The target is an HTH arsR-type domain-containing protein: MVVDELTDEVVDHLFHALADATRRDIVRRCVREELSVSRLAEAYPMSFAAVQKHVAVLHRAGLVTKRRSGRQQLVRTDLDAVRRARQVLDELEATWRARVDRMARLLAHDDADPAADDPAADDRGRGGNR

The starting binder is a nanobody: EVQLVESGGGVVQPGRSLRLSCAASGFTISDYALHWVRQAPGKGLEWIGNIIWDGSTNYNPSLKSLVTISRDDSTNTLYLQMNSLRAEDTAIYYCARMSYSDDDDSPEPTIYWGKGTLVTVSS

Predicted complex (target, then binder):
Amino acid sequence: MVVDELTDEVVDHLFHALADATRRDIVRRCVREELSVSRLAEAYPMSFAAVQKHVAVLHRAGLVTKRRSGRQQLVRTDLDAVRRARQVLDELEATWRARVDRMARLLAHDDADPAADDPAADDRGRGGNR
Amino acid sequence: EVQLVESGGGVVQPGRSLRLSCAASGFTISDYALHWVRQAPGKGLEWIGNIIWDGSTNYNPSLKSLVTISRDDSTNTLYLQMNSLRAEDTAIYYCARMSYSDDDDSPEPTIYWGKGTLVTVSS
Repeated sequence: MVVDELTDEVVDHLFHALADATRRDIVRRCVREELSVSRLAEAYPMSFAAVQKHVAVLHRAGLVTKRRSGRQQLVRTDLDAVRRARQVLDELEATWRARVDRMARLLAHDDADPAADDPAADDRGRGGNR
Repeated sequence: EVQLVESGGGVVQPGRSLRLSCAASGFTISDYALHWVRQAPGKGLEWIGNIIWDGSTNYNPSLKSLVTISRDDSTNTLYLQMNSLRAEDTAIYYCARMSYSDDDDSPEPTIYWGKGTLVTVSS
């Protein structure tokens, strides 16, 4: 099993697929059960072919799986892919939180160098020279 | 027999609100996607929105702030609430049930239409 390496291209496909209200709704509906493309098409004011294209975009991004059963194509949301989308956002938040934390430490230390605040240790070390 | 009967239309003044009803018989409305569609004089059909089997709704973006679709499963009735009516909302309003066959290789839609109810917005 390949542990996910989130390249820019993989991330682009993932968020492109989620950047549409219809596709987000398809993902939500297909979490708990498999739905045929025909059943999904009943939910939206668009042609069967248009819904098929939305499903293809989701499938290419890994957000859904498709399984053929007789003459139906059954669509189900892959929660691991949804988790990967969350991971991208969590990493962005962590980056910004680290910046905020660094800025807070800098503002708490007005003289900007906490190591310079231990001159007694330096004085003890200087007894050898001079 | 599947039937859909709209009611609640009539003449209303601009700025008022109106609720249309669609009484369904021959099927359980919570099993299907139900749609509201309108046709203004001399114009084509304009989709308003739907409510589907799980109770979720979808709306035409141009109308989303002006309309609300709901249903009452105990009376098997679909509703369209329209607010802040304008002259351009004058139309025949239809409810419809649409479903596809279970054949994703050759999907065939089946649509049942109501008779329509006329709404005239006039001062």

The site spans helical residues of the target, including Arg29, Ser38, Glu42 and Phe48, the loop from Tyr44 to Ser47, and a stretch of strand and loop carrying Arg68 and Arg71. Numbering runs sequentially along each chain, without an antibody scheme.

Every structure and binding effect here is computed rather than measured. Each design makes one swap in the incumbent, the best nanobody so far.

## Design 1: Ile52 to Asp

Q: Does swapping Ile52 to Asp in CDR2 give a stronger or weaker binder?

A: Weaker, by prediction. Ile52 rests against the target's Arg29 and Ala43, and with Asp the complex has no reliable pose. An acid might seem a good partner for Arg29, but this spot probably prefers a nonpolar surface.

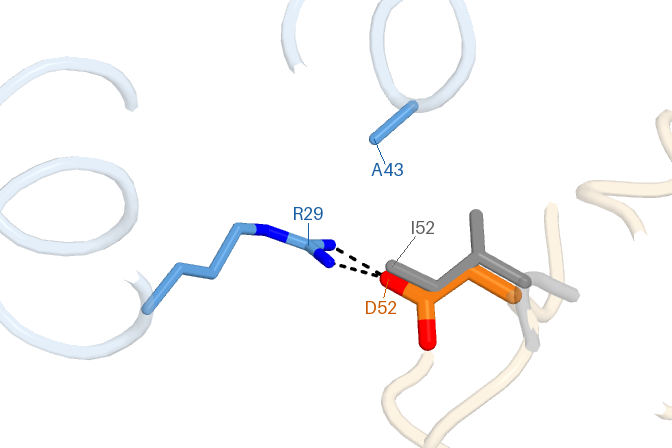
Ile52 to Asp, with the old side chain gray, the new one orange, and target residues Arg29 and Ala43 blue. Here and below, any dashes link polar atoms that lie close in one sampled model; the text follows the consensus of the predictions, so the two can differ.

## Design 2: Asp103 to Phe

Q: What is the verdict on Asp103 to Phe in CDR3?

A: Predicted to be detrimental. Asp103 lies against the target's Arg71 and forms a salt bridge with it. The variant cannot be placed confidently, but losing that charge pair is a likely cost.

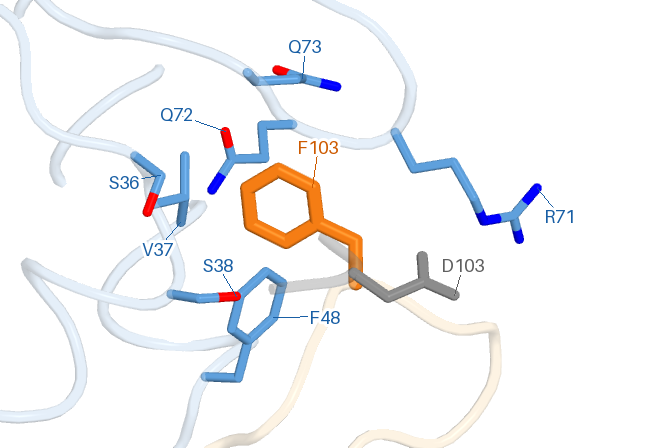
Asp103 to Phe, overlaid on the earlier pose, with target residues including Arg71 and Gln72.

## Design 3: Asp31 to Ser

Q: Is Asp31 to Ser in CDR1 harmful or helpful to the complex?

A: Neither; it computes as roughly neutral. Both residues only graze the target's Arg39, so the charge seems to add little. The starting nanobody remains the incumbent.

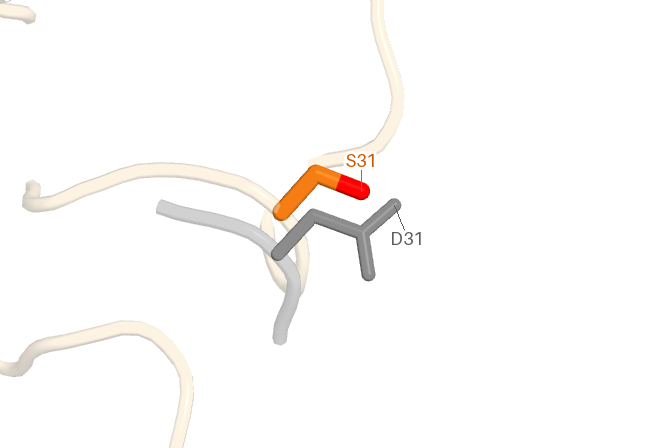
Asp31 to Ser, with no target residue close enough to draw.

## Design 4: Asp104 to Ser

Q: How does Asp104 to Ser in CDR3 rank against the incumbent?

A: Below it in predicted binding. Asp104 hydrogen-bonds to the target backbone at Val37, Ser38 and Gln73, and to the Ser38 side chain. It also touches the target's Val37 and Gln72 and pairs backbone to backbone with Arg71. Ser yields no trustworthy pose, and its lone hydroxyl probably cannot sustain this network.

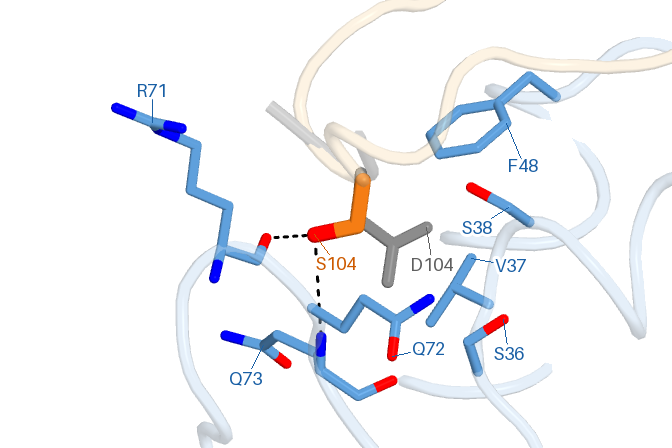
Asp104 to Ser, with target residues including Val37, Ser38 and Gln73.

## Design 5: Ile52 to Val

Q: Is the Ile52 to Val variant a stronger or weaker binder?

A: Stronger in the prediction, and it becomes the incumbent. Val is one carbon smaller, still branched and nonpolar, and meets the same target residues, Arg29 and Ala43. The contacts alone do not explain the gain.

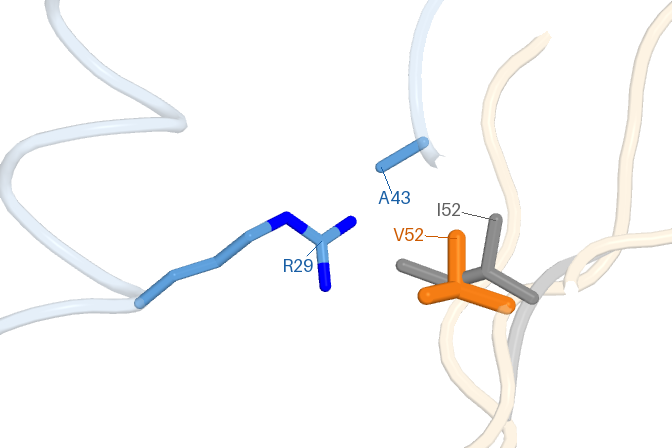
Ile52 to Val, beside target residues Arg29 and Ala43.

## Design 6: Asp31 to Ser

Q: With Val52 in place, what is the verdict on Asp31 to Ser?

A: Again neutral, as computed, so Asp31 stays. Position 31 now hydrogen-bonds to the target's Arg39 through its own backbone, which either residue can do. A new contact between the binder's Asp104 and the target's Gln73 brings no evident benefit.

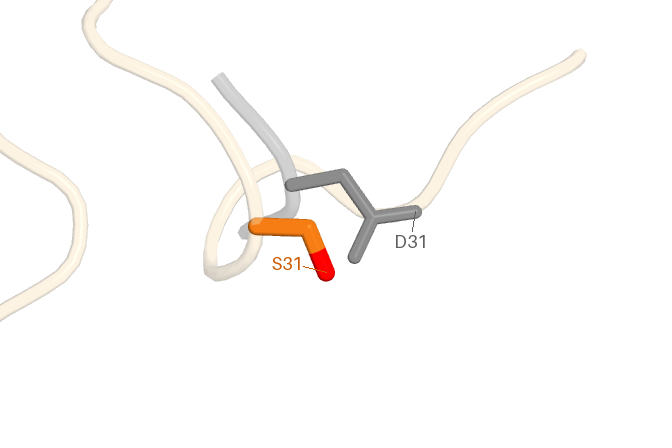
Asp31 to Ser, with no target residue within drawing range.

## Design 7: Tyr100 to Lys

Q: Does Tyr100 to Lys in CDR3 help or harm the complex?

A: It is predicted to harm it. Tyr100 nestles among the target's Ser38, Ala41, Glu42 and Phe48, with hydrogen bonds to Glu42 and the Phe48 backbone. Lys gives these up and puts a positive charge near the target's Arg39. Both changes probably hurt, despite a new contact from the binder's Ala33 to Glu42.

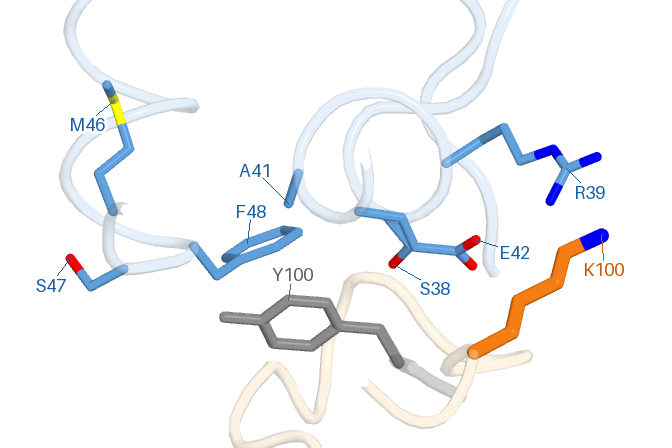
Tyr100 to Lys, with target residues including Arg39, Glu42 and Phe48.

## Design 8: Asp104 to Leu

Q: Where does Asp104 to Leu stand against the incumbent?

A: Below it in modelled binding. Leu touches the target's Arg71 and Gln72 but makes none of Asp's hydrogen bonds. Together with the Ser result, this suggests that the position needs the carboxylate.

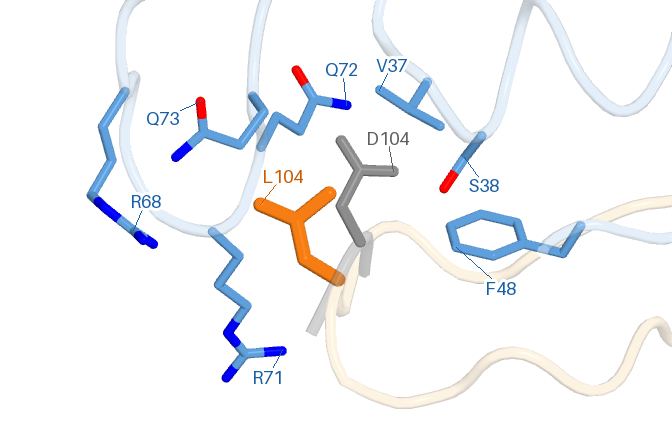
Asp104 to Leu, with target residues including Ser38, Arg71 and Gln72.

## Design 9: Asp105 to Asn

Q: Does Asp105 to Asn in CDR3 strengthen or weaken binding?

A: It is expected to weaken it. Asp105 forms a salt bridge with the target's Arg68, whereas Asn merely brushes Arg71. The two side chains are close in shape, which points to charge as the difference.

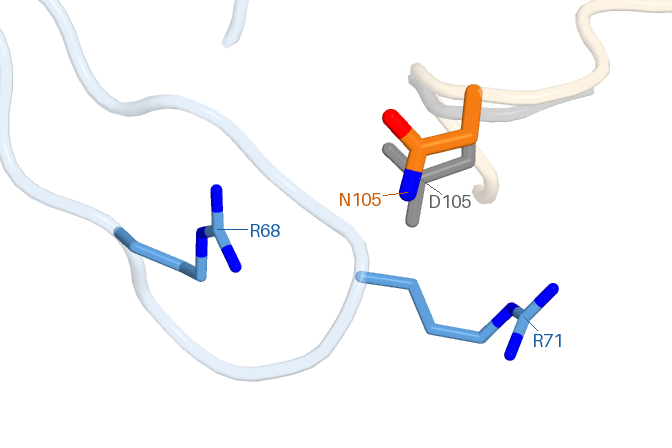
Asp105 to Asn, with target residues Arg68 and Arg71.

## Design 10: Tyr100 to Glu

Q: What is the verdict on Tyr100 to Glu?

A: Strongly detrimental in the prediction, with no dependable pose. Both a positive and a negative replacement now fall short, so the ring's broad contact with the target is probably what counts. Repulsion from the target's Glu42 may add to the cost.

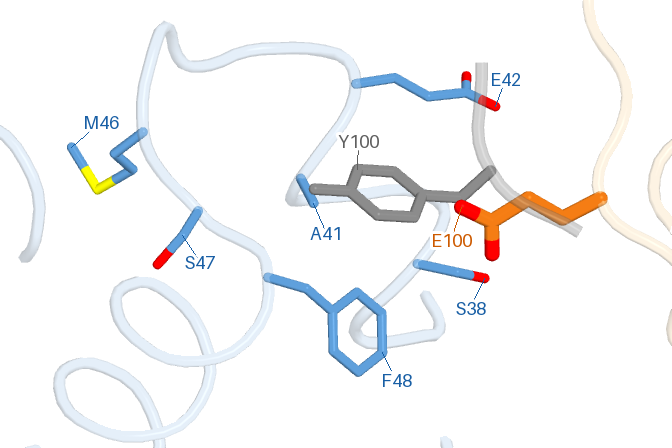
Tyr100 to Glu, with target residues including Ala41, Glu42 and Phe48.

## Design 11: Pro107 to Asp

Q: Is Pro107 to Asp in CDR3 helpful or harmful?

A: Harmful, as modelled. Asp keeps the contact with the target's Phe48, and the binder's Met98 gains one with Glu42. However, the binder's Asp104 loses hydrogen bonds to the target's Ser38 side chain and Arg71 backbone. Proline's rigidity may hold the loop in shape for those bonds.

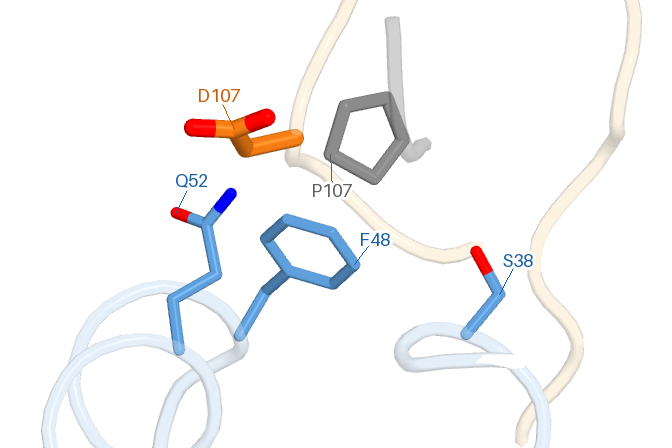
Pro107 to Asp, with target residues Ser38, Phe48 and Gln52.

## Design 12: Asp54 to Asn

Q: How does Asp54 to Asn in CDR2 compare with the incumbent?

A: Far below it in predicted binding. Asp54 makes a salt bridge with the target's Arg29, and the neutral amide leaves the pose uncertain. As at binder position 105, similar shape seems no substitute for charge.

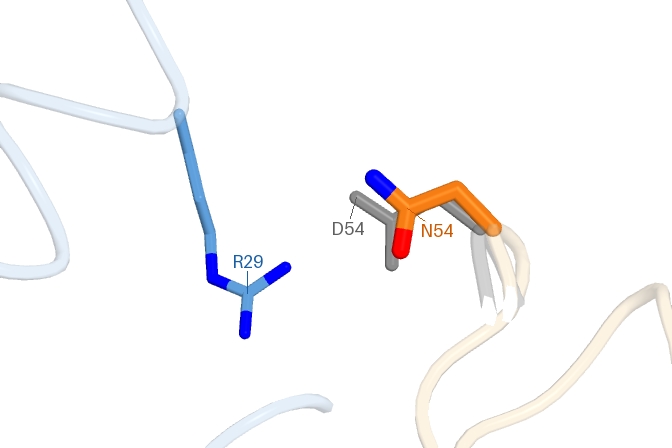
Asp54 to Asn, overlaid on the earlier pose, beside the target's Arg29.

## Design 13: Trp53 to Met

Q: Does Trp53 to Met in CDR2 make a stronger or weaker binder?

A: Much weaker, by prediction. Trp53 lies across the target's Arg39, Glu42 and Ala43. The variant has no convincing pose; a thin, flexible chain probably cannot cover the same surface as the flat indole.

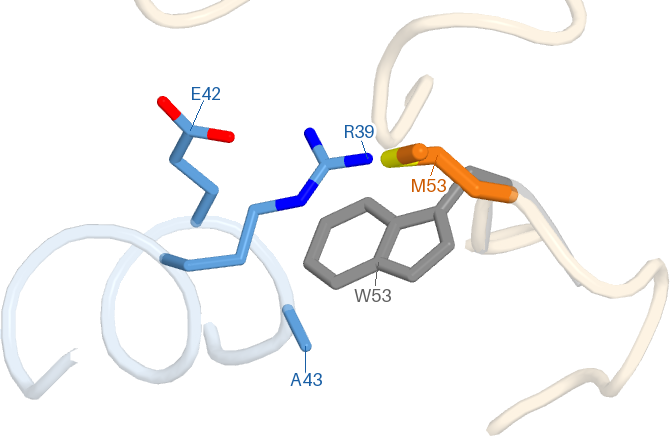
Trp53 to Met, overlaid on the earlier pose, with target residues Arg39, Glu42 and Ala43.

## Design 14: Asn58 to Leu

Q: What is the verdict on Asn58 to Leu in CDR2?

A: Predicted to be beneficial, so Leu58 joins Val52 in the incumbent. Asn only skims the target's Asp25, Arg29 and Ala43, while Leu settles against Asp25 and Tyr44. The binder's His35 and Trp53 also gain contacts with the target's Ala43 and Leu35, respectively. Closer nonpolar packing plausibly explains the gain.

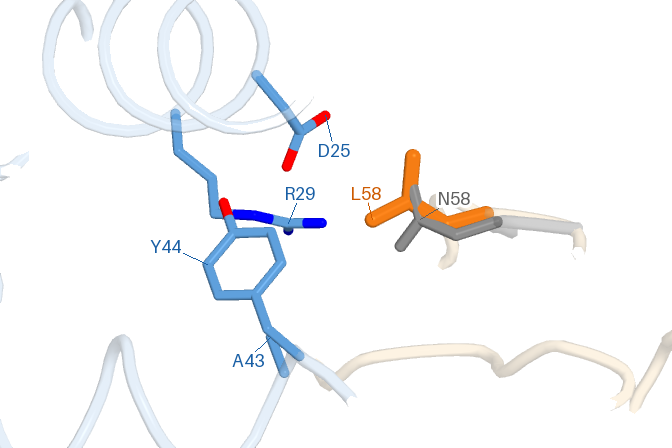
Asn58 to Leu, with target residues Asp25, Arg29, Ala43 and Tyr44.

## Design 15: Trp53 to Pro

Q: Does Trp53 to Pro harm or help the complex?

A: It is computed to do great harm. In this incumbent, Trp53 leans on the target's Leu35 and Arg39, and with Pro no clear pose emerges. As with Met, losing the large ring is the likely problem, and Pro may also distort CDR2.

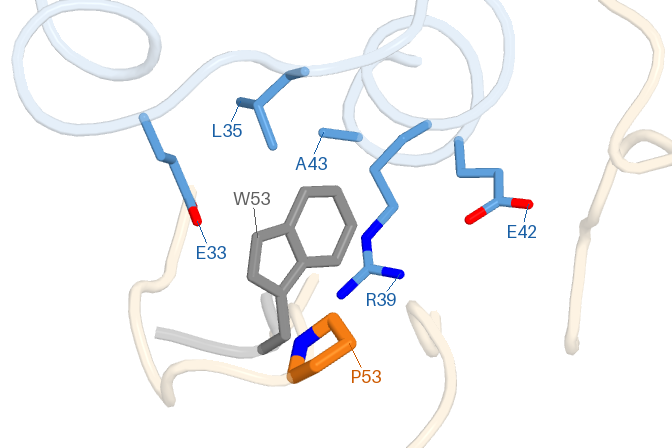
Trp53 to Pro, with target residues including Glu33, Leu35 and Arg39.

## Design 16: Met98 to Arg

Q: Where does Met98 to Arg in CDR3 rank against the incumbent?

A: Above it in predicted binding, and the swap is kept. Met hardly reaches the target's Ala41 and Glu42, whereas Arg hydrogen-bonds to the target backbone at Ala41, Tyr44 and Met46. Its guanidinium group can serve several carbonyls at once, which probably drives the gain. Elsewhere, the binder's Trp53 picks up the target's Ala43, while Tyr100 loses its bond to the target's Phe48 backbone.

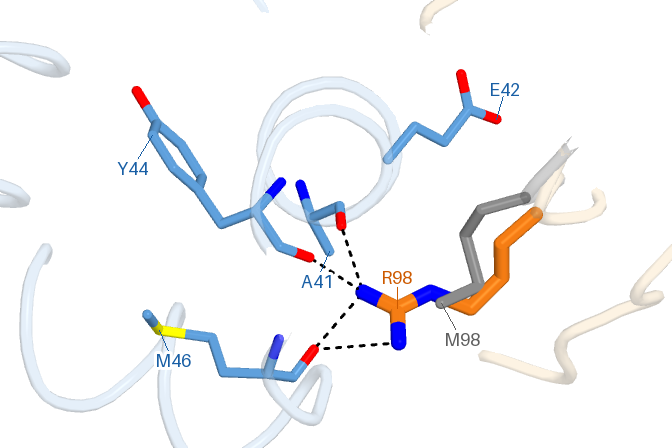
Met98 to Arg, with target residues Ala41, Glu42, Tyr44 and Met46.

## Design 17: Ser99 to Asp

Q: Is binding stronger or weaker with Ser99 to Asp in CDR3?

A: Neither; it is predicted to be about on par, so Ser99 stays. Ser makes only glancing contact with the target's Glu42, and Asp puts a like charge beside it. Hydrogen bonds gained from the binder's Tyr100 and Ser101 to the target's Phe48 and Ser38 may offset the repulsion.

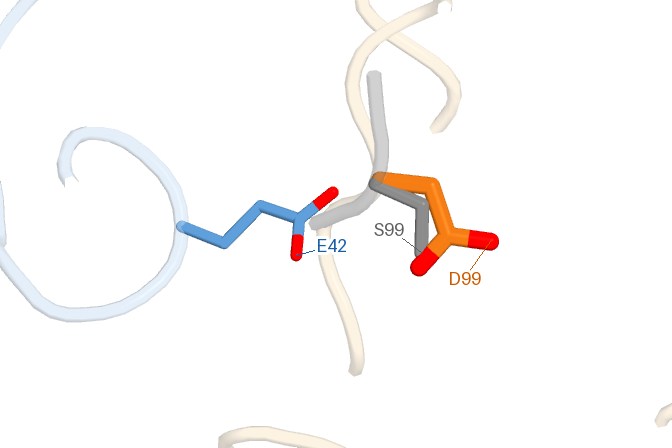
Ser99 to Asp, beside the target's Glu42.

## What this target wants

The best design carries Ile52 to Val, Asn58 to Leu and Met98 to Arg: EVQLVESGGGVVQPGRSLRLSCAASGFTISDYALHWVRQAPGKGLEWIGNIVWDGSTLYNPSLKSLVTISRDDSTNTLYLQMNSLRAEDTAIYYCARRSYSDDDDSPEPTIYWGKGTLVTVSS

Its predicted binding is far better than the starting nanobody's, and its modelled interface is moderately confident.

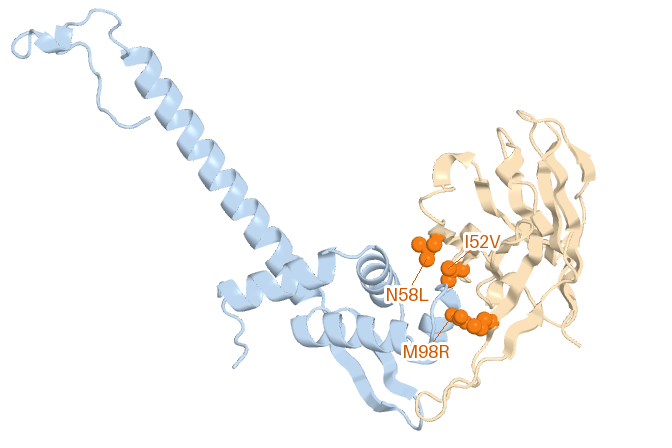
The final complex, with the target pale blue, the binder pale orange, and binder side chains Val52, Leu58 and Arg98 as orange spheres.

The predictions favor an interface carried by CDR2 and CDR3. The binder's Asp54, Asp103 and Asp105 pair with the target's Arg29, Arg71 and Arg68, respectively, while its Asp104 and Arg98 each make several hydrogen bonds to the target backbone. For packing, they favor large aromatics at binder positions 53 and 100, a compact nonpolar Val at 52, Leu at 58 and Pro at 107.

Binder positions 31 and 99 accept either Ser or Asp. The predictions argue against neutralizing the four anchoring aspartates, giving up either aromatic ring, or putting an acid at 52 or 107.